The target is an acyltransferase from Cyanobacteriota, possibly a single domain of the enzyme. The site is a helical face and the strands and loops beside it, and the binder is a nanobody. Every structure and outcome here is a computational prediction, untested by experiment.

Target sequence: MQTAQDKKLRYQICCEKLPLAVYREVAAHLRQVEGVETGLIPQQSQHFDYTQSQVGGLWVEYSEQVNPGARQQVDRILAYYSDRFGPWEPS

Starting nanobody: QVQLQQSGGGLVQAGGSLRLSCAASGRTLSVLIIGWFRQAPGKEREFVGGIKWSGGSTTYADSVRGRFTISRDDAKATVYLQMNSLKPEDTAVYYCATISAFITDYSAEYASIWGQGTQVTVSS

The two are predicted to dock like this:
């Protein structure tokens, strides 16, 4: 019975008013982590602000649930940007 | 890298109290939950409670709610597990561990870094 291989760990996060260029930078760093996939989430608010980011967040997905090294590296990357741009929130 | 050093534990009579400590060292805690787990003989590790480092919100397993309290000392980068009204069924090895703050499943399989463990024994 293989159920662990079908289970993927994933979440979605956003950082308030983070610019598109910074979101792209974060995603680029996350994609370099082995076993990690990520993508940008389009802004979905009806209160869209043309002077702000057109991205509402990003999603992170790990290919294997038991890869703590990948999780640690992702956490390090996210903490780096949190320290500079403000907190990440679940979305 | 985050590293976790545990202290506290020991033998106590039922109804007593103990406080466990989990000192973190290394990179930023801001995107982590520090969770407490316990493992009784012959059983799997089970979640006891955790604290999101950013904001300090806490979550507890039903079996310990109202008896155990988790707190932190930000200056010392240390999380505490205050255990009151201890029962013999609380006897276990207690571990602290890190979990990404954005993972909502508190199963032990999603923990990344583990402390070394400390024995808590509650005699009847």
């Amino acid at each position: 019975m293989q159920t662990a291989q079908d289970k993927k760990l994933r979440y979605q996060i956003c950082c308030e008013k983070l610019p598109l260029a910074v979101y792209r930078e974060v995603a680029a760093h996350l994609r370099q982590v082995e076993g990690v996939e990520t993508g940008l989430i389009p802004q979905q608010s009806q209160h869209f602000d043309y002077t702000q980011s057109q991205v509402g967040g990003l999603w992170v997905e790990y290919s294997e649930q038991v890869n703590p090294g990948a999780r640690q590296q992702v956490d390090r990357i996210l903490a780096y940007y949190s320290d500079r741009f403000g907190p990440w929130e679940p979305s | 890298q985050v590293q976790l050093q545990q202290s506290g534990g020991g033998l106590v009579q039922a109804g007593g109290s103990l406080r466990l400590s989990c000192a973190a060292s290394g990179r930023t805690l801001s995107v982590l939950i520090i969770g407490w787990f316990r493992q009784a003989p012959g059983k799997e590790r089970e979640f006891v409670g955790g604290i999101k480092w950013s904001g300090g919100s806490t979550t507890y397993a039903d079996s310990v709610r109202g008896r155990f309290t988790i707190s932190r000392d930000d200056a010392k980068a240390t999380v505490y597990l205050q255990m009151n009204s201890l029962k013999p069924e609380d006897t276990a090895v207690y571990y602290c561990a890190t979990i990404s703050a954005f993972i909502t499943d508190y199963s032990a399989e999603y923990a990344s870094i583990w402390g070394q463990g400390t024995q808590v024994t509650v005699s009847s």

Residues are numbered sequentially along each chain, without an antibody numbering scheme. At the start, the binder's CDR1 loop rests on the target's helix around Asp75 and Ala79, while CDR3 spans that helix and the strand carrying Leu9, Tyr11 and Ile13.

## Trial 1: Tyr110

What does phenylalanine do in place of Tyr110, in the binder's CDR3?

Prediction: It performs about as well as the starting design, which stays. Either ring lies against the target's Leu9, and phenylalanine also reaches Gln65. The hydroxyl appears dispensable.

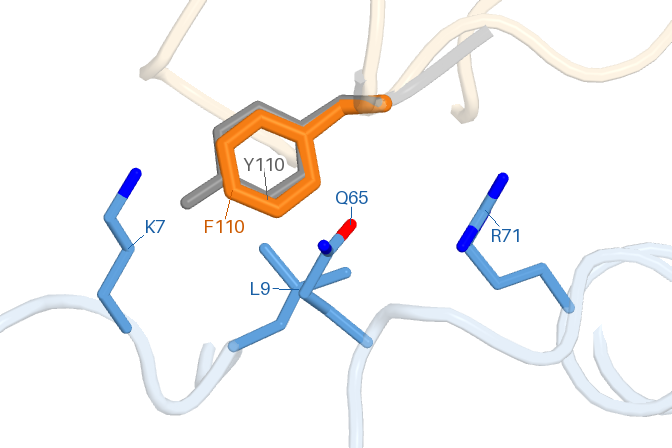
Phenylalanine (orange) in place of Tyr110 (gray), with target residues Lys7, Leu9, Gln65 and Arg71 in blue. Throughout, dashed lines are the polar contacts of just the one model drawn; the description keeps to bonds found in a majority of the models.

## Trial 2: Ser57

How does glycine fare in place of Ser57, in CDR2?

Prediction: The variant outperforms the start in silico and becomes the best design so far. Neither residue keeps in contact with the target. Glycine may let the loop bend more comfortably, but the contacts offer no explanation.

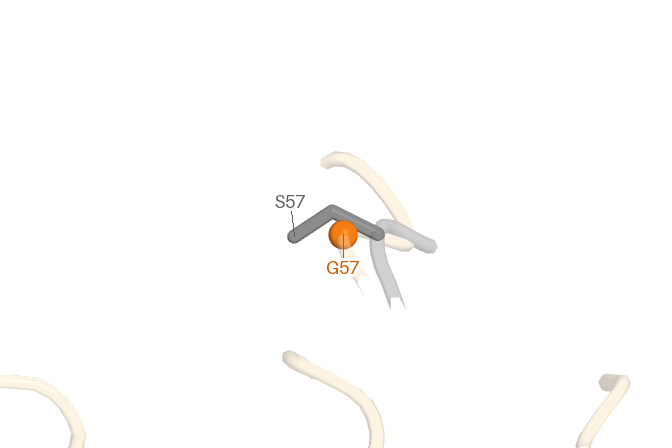
Glycine in place of Ser57, with no target residue close enough to draw.

## Trial 3: Ile33

What about threonine in place of Ile33, in CDR1?

Prediction: This edit outperforms the best design so far and is carried forward. Neither side chain steadily touches the target, and a salt bridge between binder Asp105 and target Lys7 disappears. The contacts leave the gain unexplained.

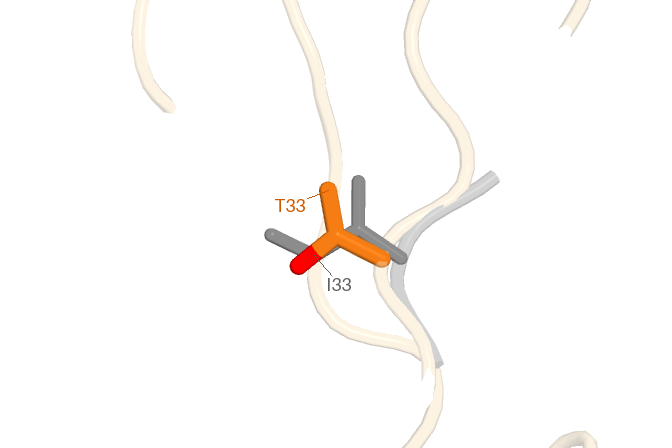
Threonine in place of Ile33, with no target residue within drawing range.

## Trial 4: Ile103

What happens with valine in place of Ile103, in CDR3?

Prediction: The design underperforms in silico, so isoleucine stays. Both residues sit against the target's Leu9 and Tyr11, but valine is a carbon smaller and probably covers them less fully. A new hydrogen bond from binder Gln1 to target Arg76 does not make up the difference.

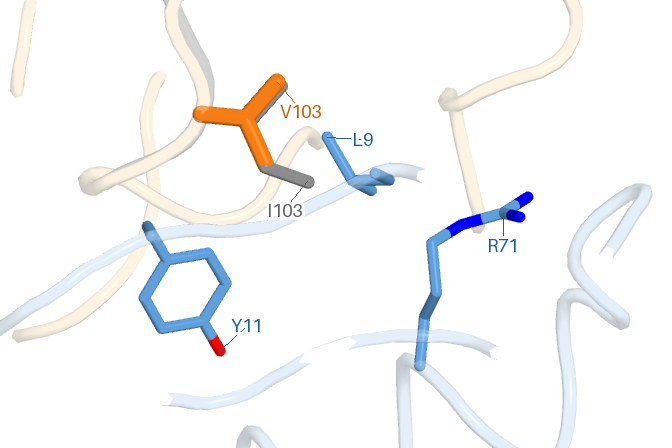
Valine in place of Ile103, beside the target's Leu9, Tyr11 and Arg71.

## Trial 5: Ile113

Does methionine in place of CDR3's Ile113 make a difference?

Prediction: The two are roughly level, and isoleucine stays. Isoleucine leans on the target's Gln72, which methionine only grazes, suggesting that this contact matters little.

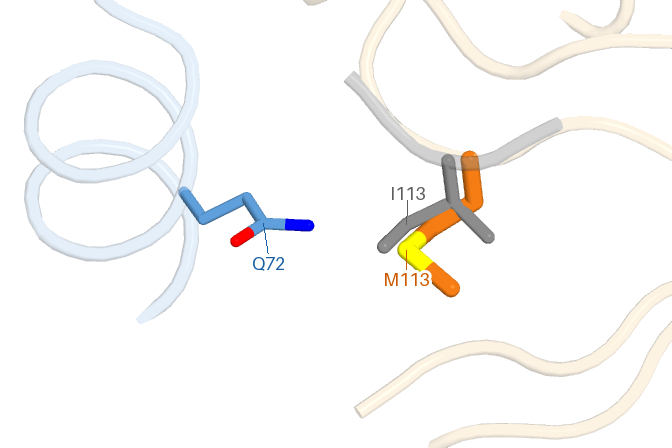
Methionine in place of Ile113, near the target's Gln72.

## Trial 6: Ser100

How does asparagine do in place of Ser100, in CDR3?

Prediction: It outperforms the best design so far and is kept. Serine hydrogen-bonds to the target's Asp75. Asparagine preserves that bond while also resting against Tyr11 and hydrogen-bonding to it. Its longer side chain can both donate and accept, and bridging helix and strand plausibly explains the gain. Nearby, binder Phe102 trades contact with target Leu78 for Glu89.

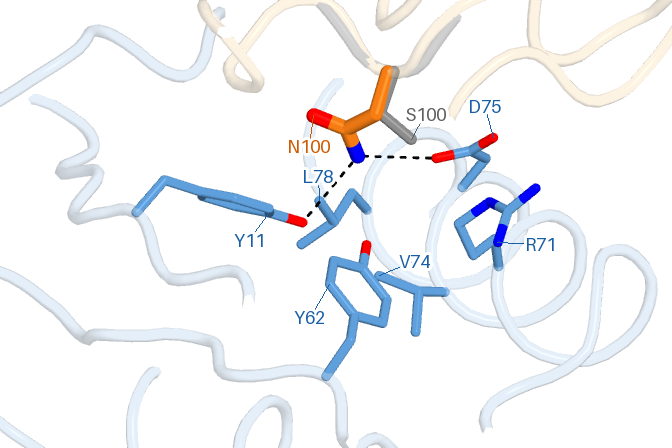
Asparagine in place of Ser100, among target residues including Tyr11, Asp75 and Leu78.

## Trial 7: Glu109

What follows from aspartate in place of Glu109, in CDR3?

Prediction: Little changes, and glutamate stays. Both hydrogen-bond to the target's Arg71 through the backbone, so shortening the side chain need not disturb the link.

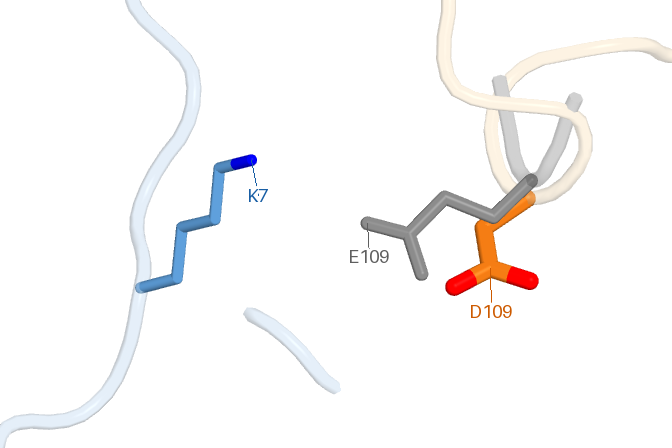
Aspartate in place of Glu109, near the target's Lys7.

## Trial 8: Phe102

How does leucine fare in place of Phe102, in CDR3?

Prediction: It underperforms by a wide margin and is dropped. Phenylalanine nestles among the target's Tyr11, Ile13, Trp88, Glu89 and Pro90, whereas the leucine variant cannot be placed reliably. Leucine is hydrophobic too, so the ring's size and flat shape probably matter.

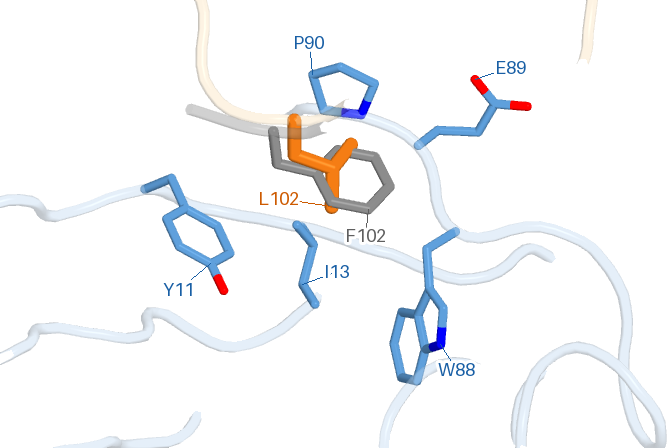
Leucine in place of Phe102, with the target's Tyr11, Ile13, Trp88, Glu89 and Pro90.

## Trial 9: Asn100

What does leucine do in place of Asn100, in CDR3?

Prediction: This variant heavily underperforms in silico, and asparagine stays. No dependable binding arrangement emerges. Though similar in size to asparagine, leucine's side chain cannot hydrogen-bond to the target's Tyr11 or Asp75, and it might bury that acid without a partner.

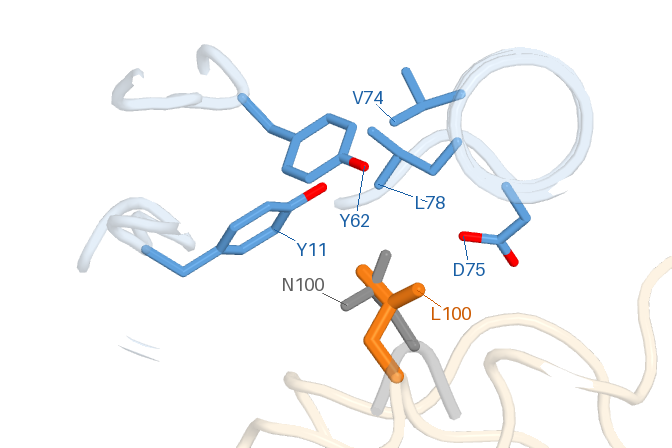
Leucine in place of Asn100, among target residues including Tyr11, Asp75 and Leu78.

## Trial 10: Phe102

What happens with arginine in place of CDR3's Phe102?

Prediction: The design underperforms severely and is set aside. Its position on the target becomes uncertain. A charged, flexible side chain is probably a poor match for the largely nonpolar patch that held the phenyl ring.

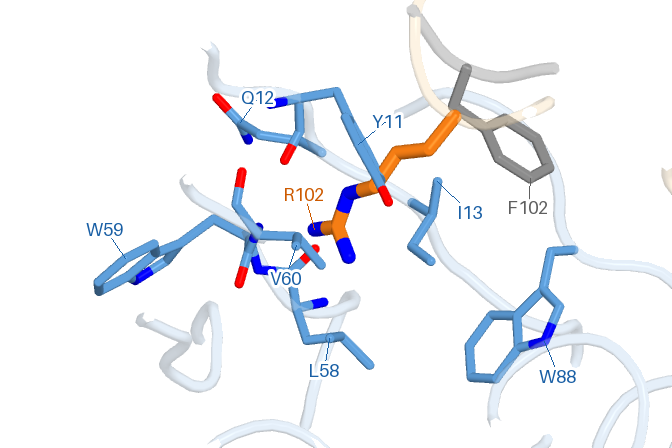
Arginine in place of Phe102, laid onto the earlier design's pose near target residues including Tyr11, Ile13 and Trp88.

## Trial 11: Phe102

And tryptophan in place of Phe102?

Prediction: It underperforms the best design so far, so phenylalanine stays. Tryptophan retains the target's Tyr11, Ile13, Trp88 and Pro90, exchanging Glu89 for Leu78. Its neighbours lose ground, however: binder Val31 leaves Leu78, Leu32 leaves Asp75, and Asn100 loses its hydrogen bond to Tyr11. The larger ring seems to fit at their expense.

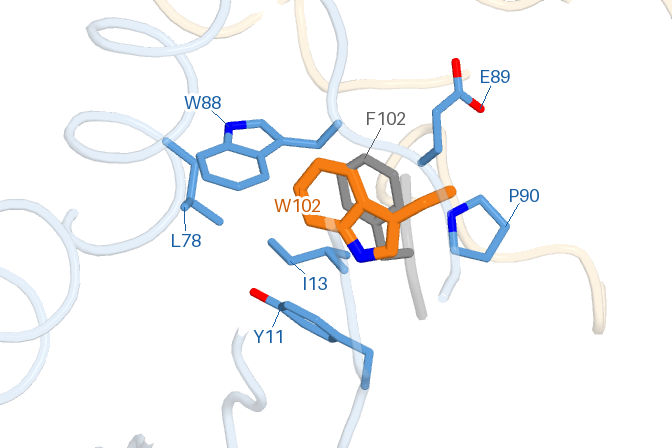
Tryptophan in place of Phe102, with target residues including Tyr11, Ile13, Leu78 and Trp88.

## Trial 12: Val31

What comes of lysine in place of Val31, in CDR1?

Prediction: The variant greatly underperforms in silico, and valine stays. Valine fits against Asp75, Leu78 and Ala79 on the target's helix, while with lysine no trustworthy pose is found. Despite the acid nearby, this spot probably needs something compact and nonpolar.

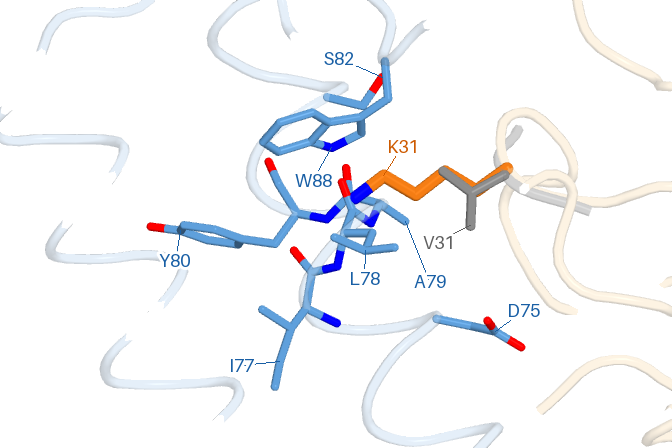
Lysine in place of Val31, laid onto the earlier design's pose near target residues including Asp75, Leu78 and Ala79.

## Trial 13: Ser112

How does aspartate do in place of Ser112, in CDR3?

Prediction: The result is about even, and serine stays. Serine touches the target's Gln72; aspartate adds Pro68 and Arg71, forming a salt bridge with the latter. But it also sits near the like-charged Asp75, and binder Ala111 loses its backbone hydrogen bond to Arg71. These effects may cancel.

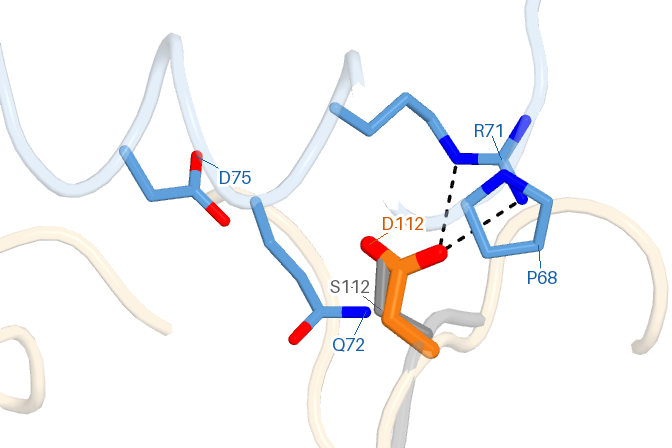
Aspartate in place of Ser112, with the target's Pro68, Arg71, Gln72 and Asp75.

## Trial 14: Tyr110

What does phenylalanine in place of Tyr110 do now that the binder carries Gly57, Thr33 and Asn100?

Prediction: It roughly matches the best design so far, and tyrosine stays. The ring still meets the target's Leu9, and a backbone hydrogen bond to Arg71 appears without evident benefit.

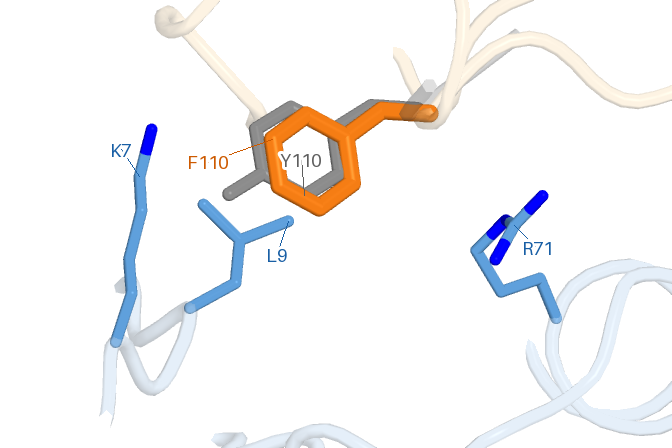
Phenylalanine in place of Tyr110, with the target's Lys7, Leu9 and Arg71.

## Trial 15: Thr28

What about isoleucine in place of Thr28, in CDR1?

Prediction: Performance is much the same, so threonine stays. Threonine lies against the target's Asp75, Arg76 and Ala79. Isoleucine makes no lasting contact, but binder Leu29 takes over those same partners, so the loop apparently shifts to compensate.

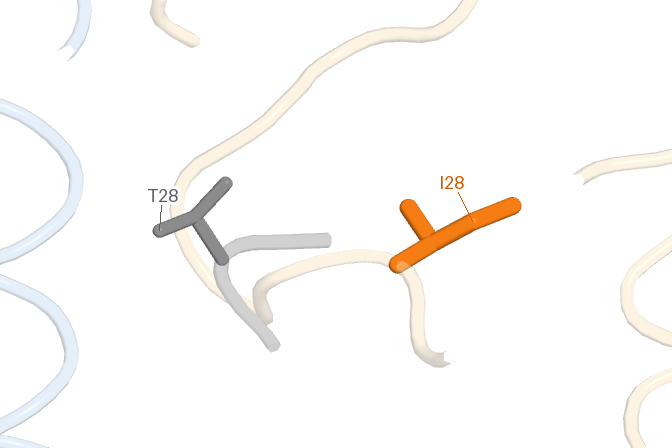
Isoleucine in place of Thr28, with the old binder laid onto the new pose and no target residue close enough to draw.

## Trial 16: Ala111

Does valine in place of CDR3's Ala111 change anything?

Prediction: It neither outperforms nor underperforms appreciably, and alanine stays. The backbone hydrogen bond to the target's Arg71 survives. Binder Ser112 slips away from Gln72, again suggesting that this target residue contributes little.

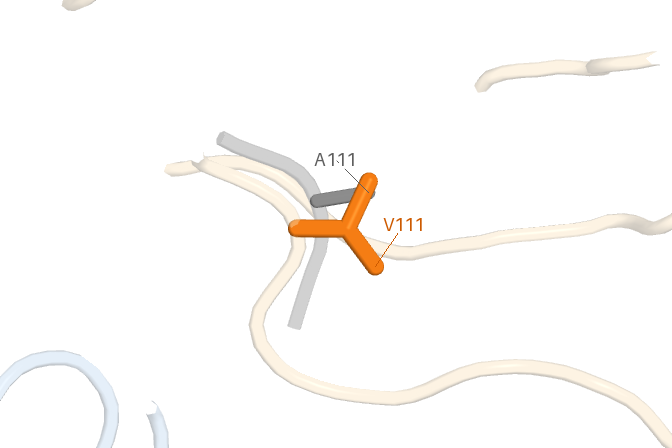
Valine in place of Ala111, with no target residue near enough to show.

## Trial 17: Arg27

How does lysine fare in place of Arg27, in CDR1?

Prediction: The designs are about on a par, and arginine stays. Arginine only brushes the target's Ala79 and Asp83, and lysine only Ala79. The edit preserves the charge at what looks like the fringe of the interface.

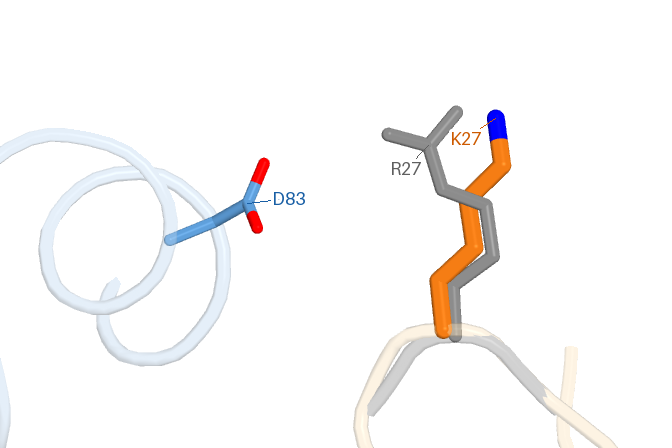
Lysine in place of Arg27, near the target's Asp83.

## Trial 18: Phe102

What happens with methionine in place of Phe102, in CDR3?

Prediction: It underperforms sharply in silico, and phenylalanine stays. Methionine still reaches the target's Tyr11, Ile13 and Pro90 but loses Trp88 and Glu89. A slender chain apparently cannot fill this space as an aromatic ring does.

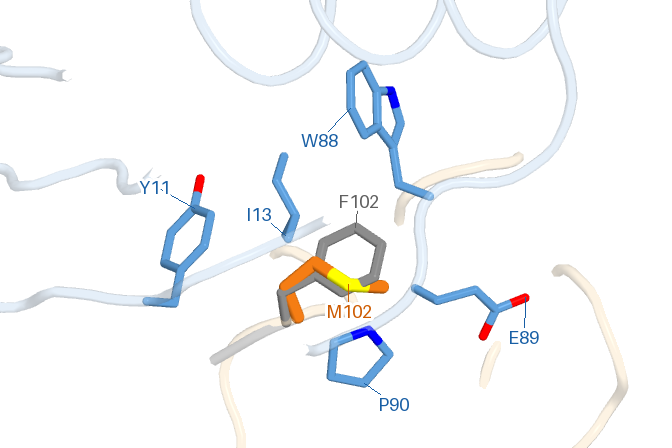
Methionine in place of Phe102, with the target's Tyr11, Ile13, Trp88, Glu89 and Pro90.

## What the target wants

The best design overall comes from trial 6, with glycine in place of Ser57, threonine in place of Ile33 and asparagine in place of Ser100. It far outperforms the start in silico, and its interface is predicted with confidence.

Final nanobody: QVQLQQSGGGLVQAGGSLRLSCAASGRTLSVLTIGWFRQAPGKEREFVGGIKWSGGGTTYADSVRGRFTISRDDAKATVYLQMNSLKPEDTAVYYCATINAFITDYSAEYASIWGQGTQVTVSS

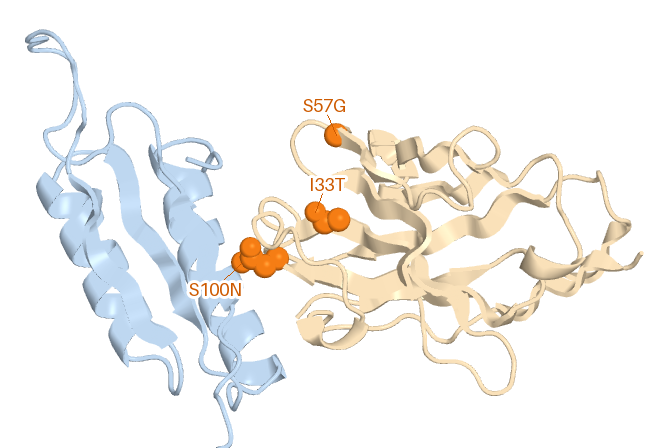
The final complex, with the target pale blue, the binder pale orange and the side chains that differ from the start as orange spheres.

The predictions favor a largely nonpolar core with a well-placed polar link. At binder position 102, they call for phenylalanine against the target's Tyr11, Ile13, Trp88 and Pro90. At 100, they favor asparagine, hydrogen-bonded to both Tyr11 and Asp75. Compact Val31 suits the helix at Leu78 and Ala79, and Ile103 suits the strand at Leu9 and Tyr11. Gly57 and Thr33 also help, for reasons the contacts do not reveal.

Binder positions 27, 28 and 109 to 113 tolerate the edits tried, without gaining from them. The predictions argue against a non-aromatic residue or an oversized ring at 102, a nonpolar side chain at 100, a long charged one at 31, and a smaller one at 103.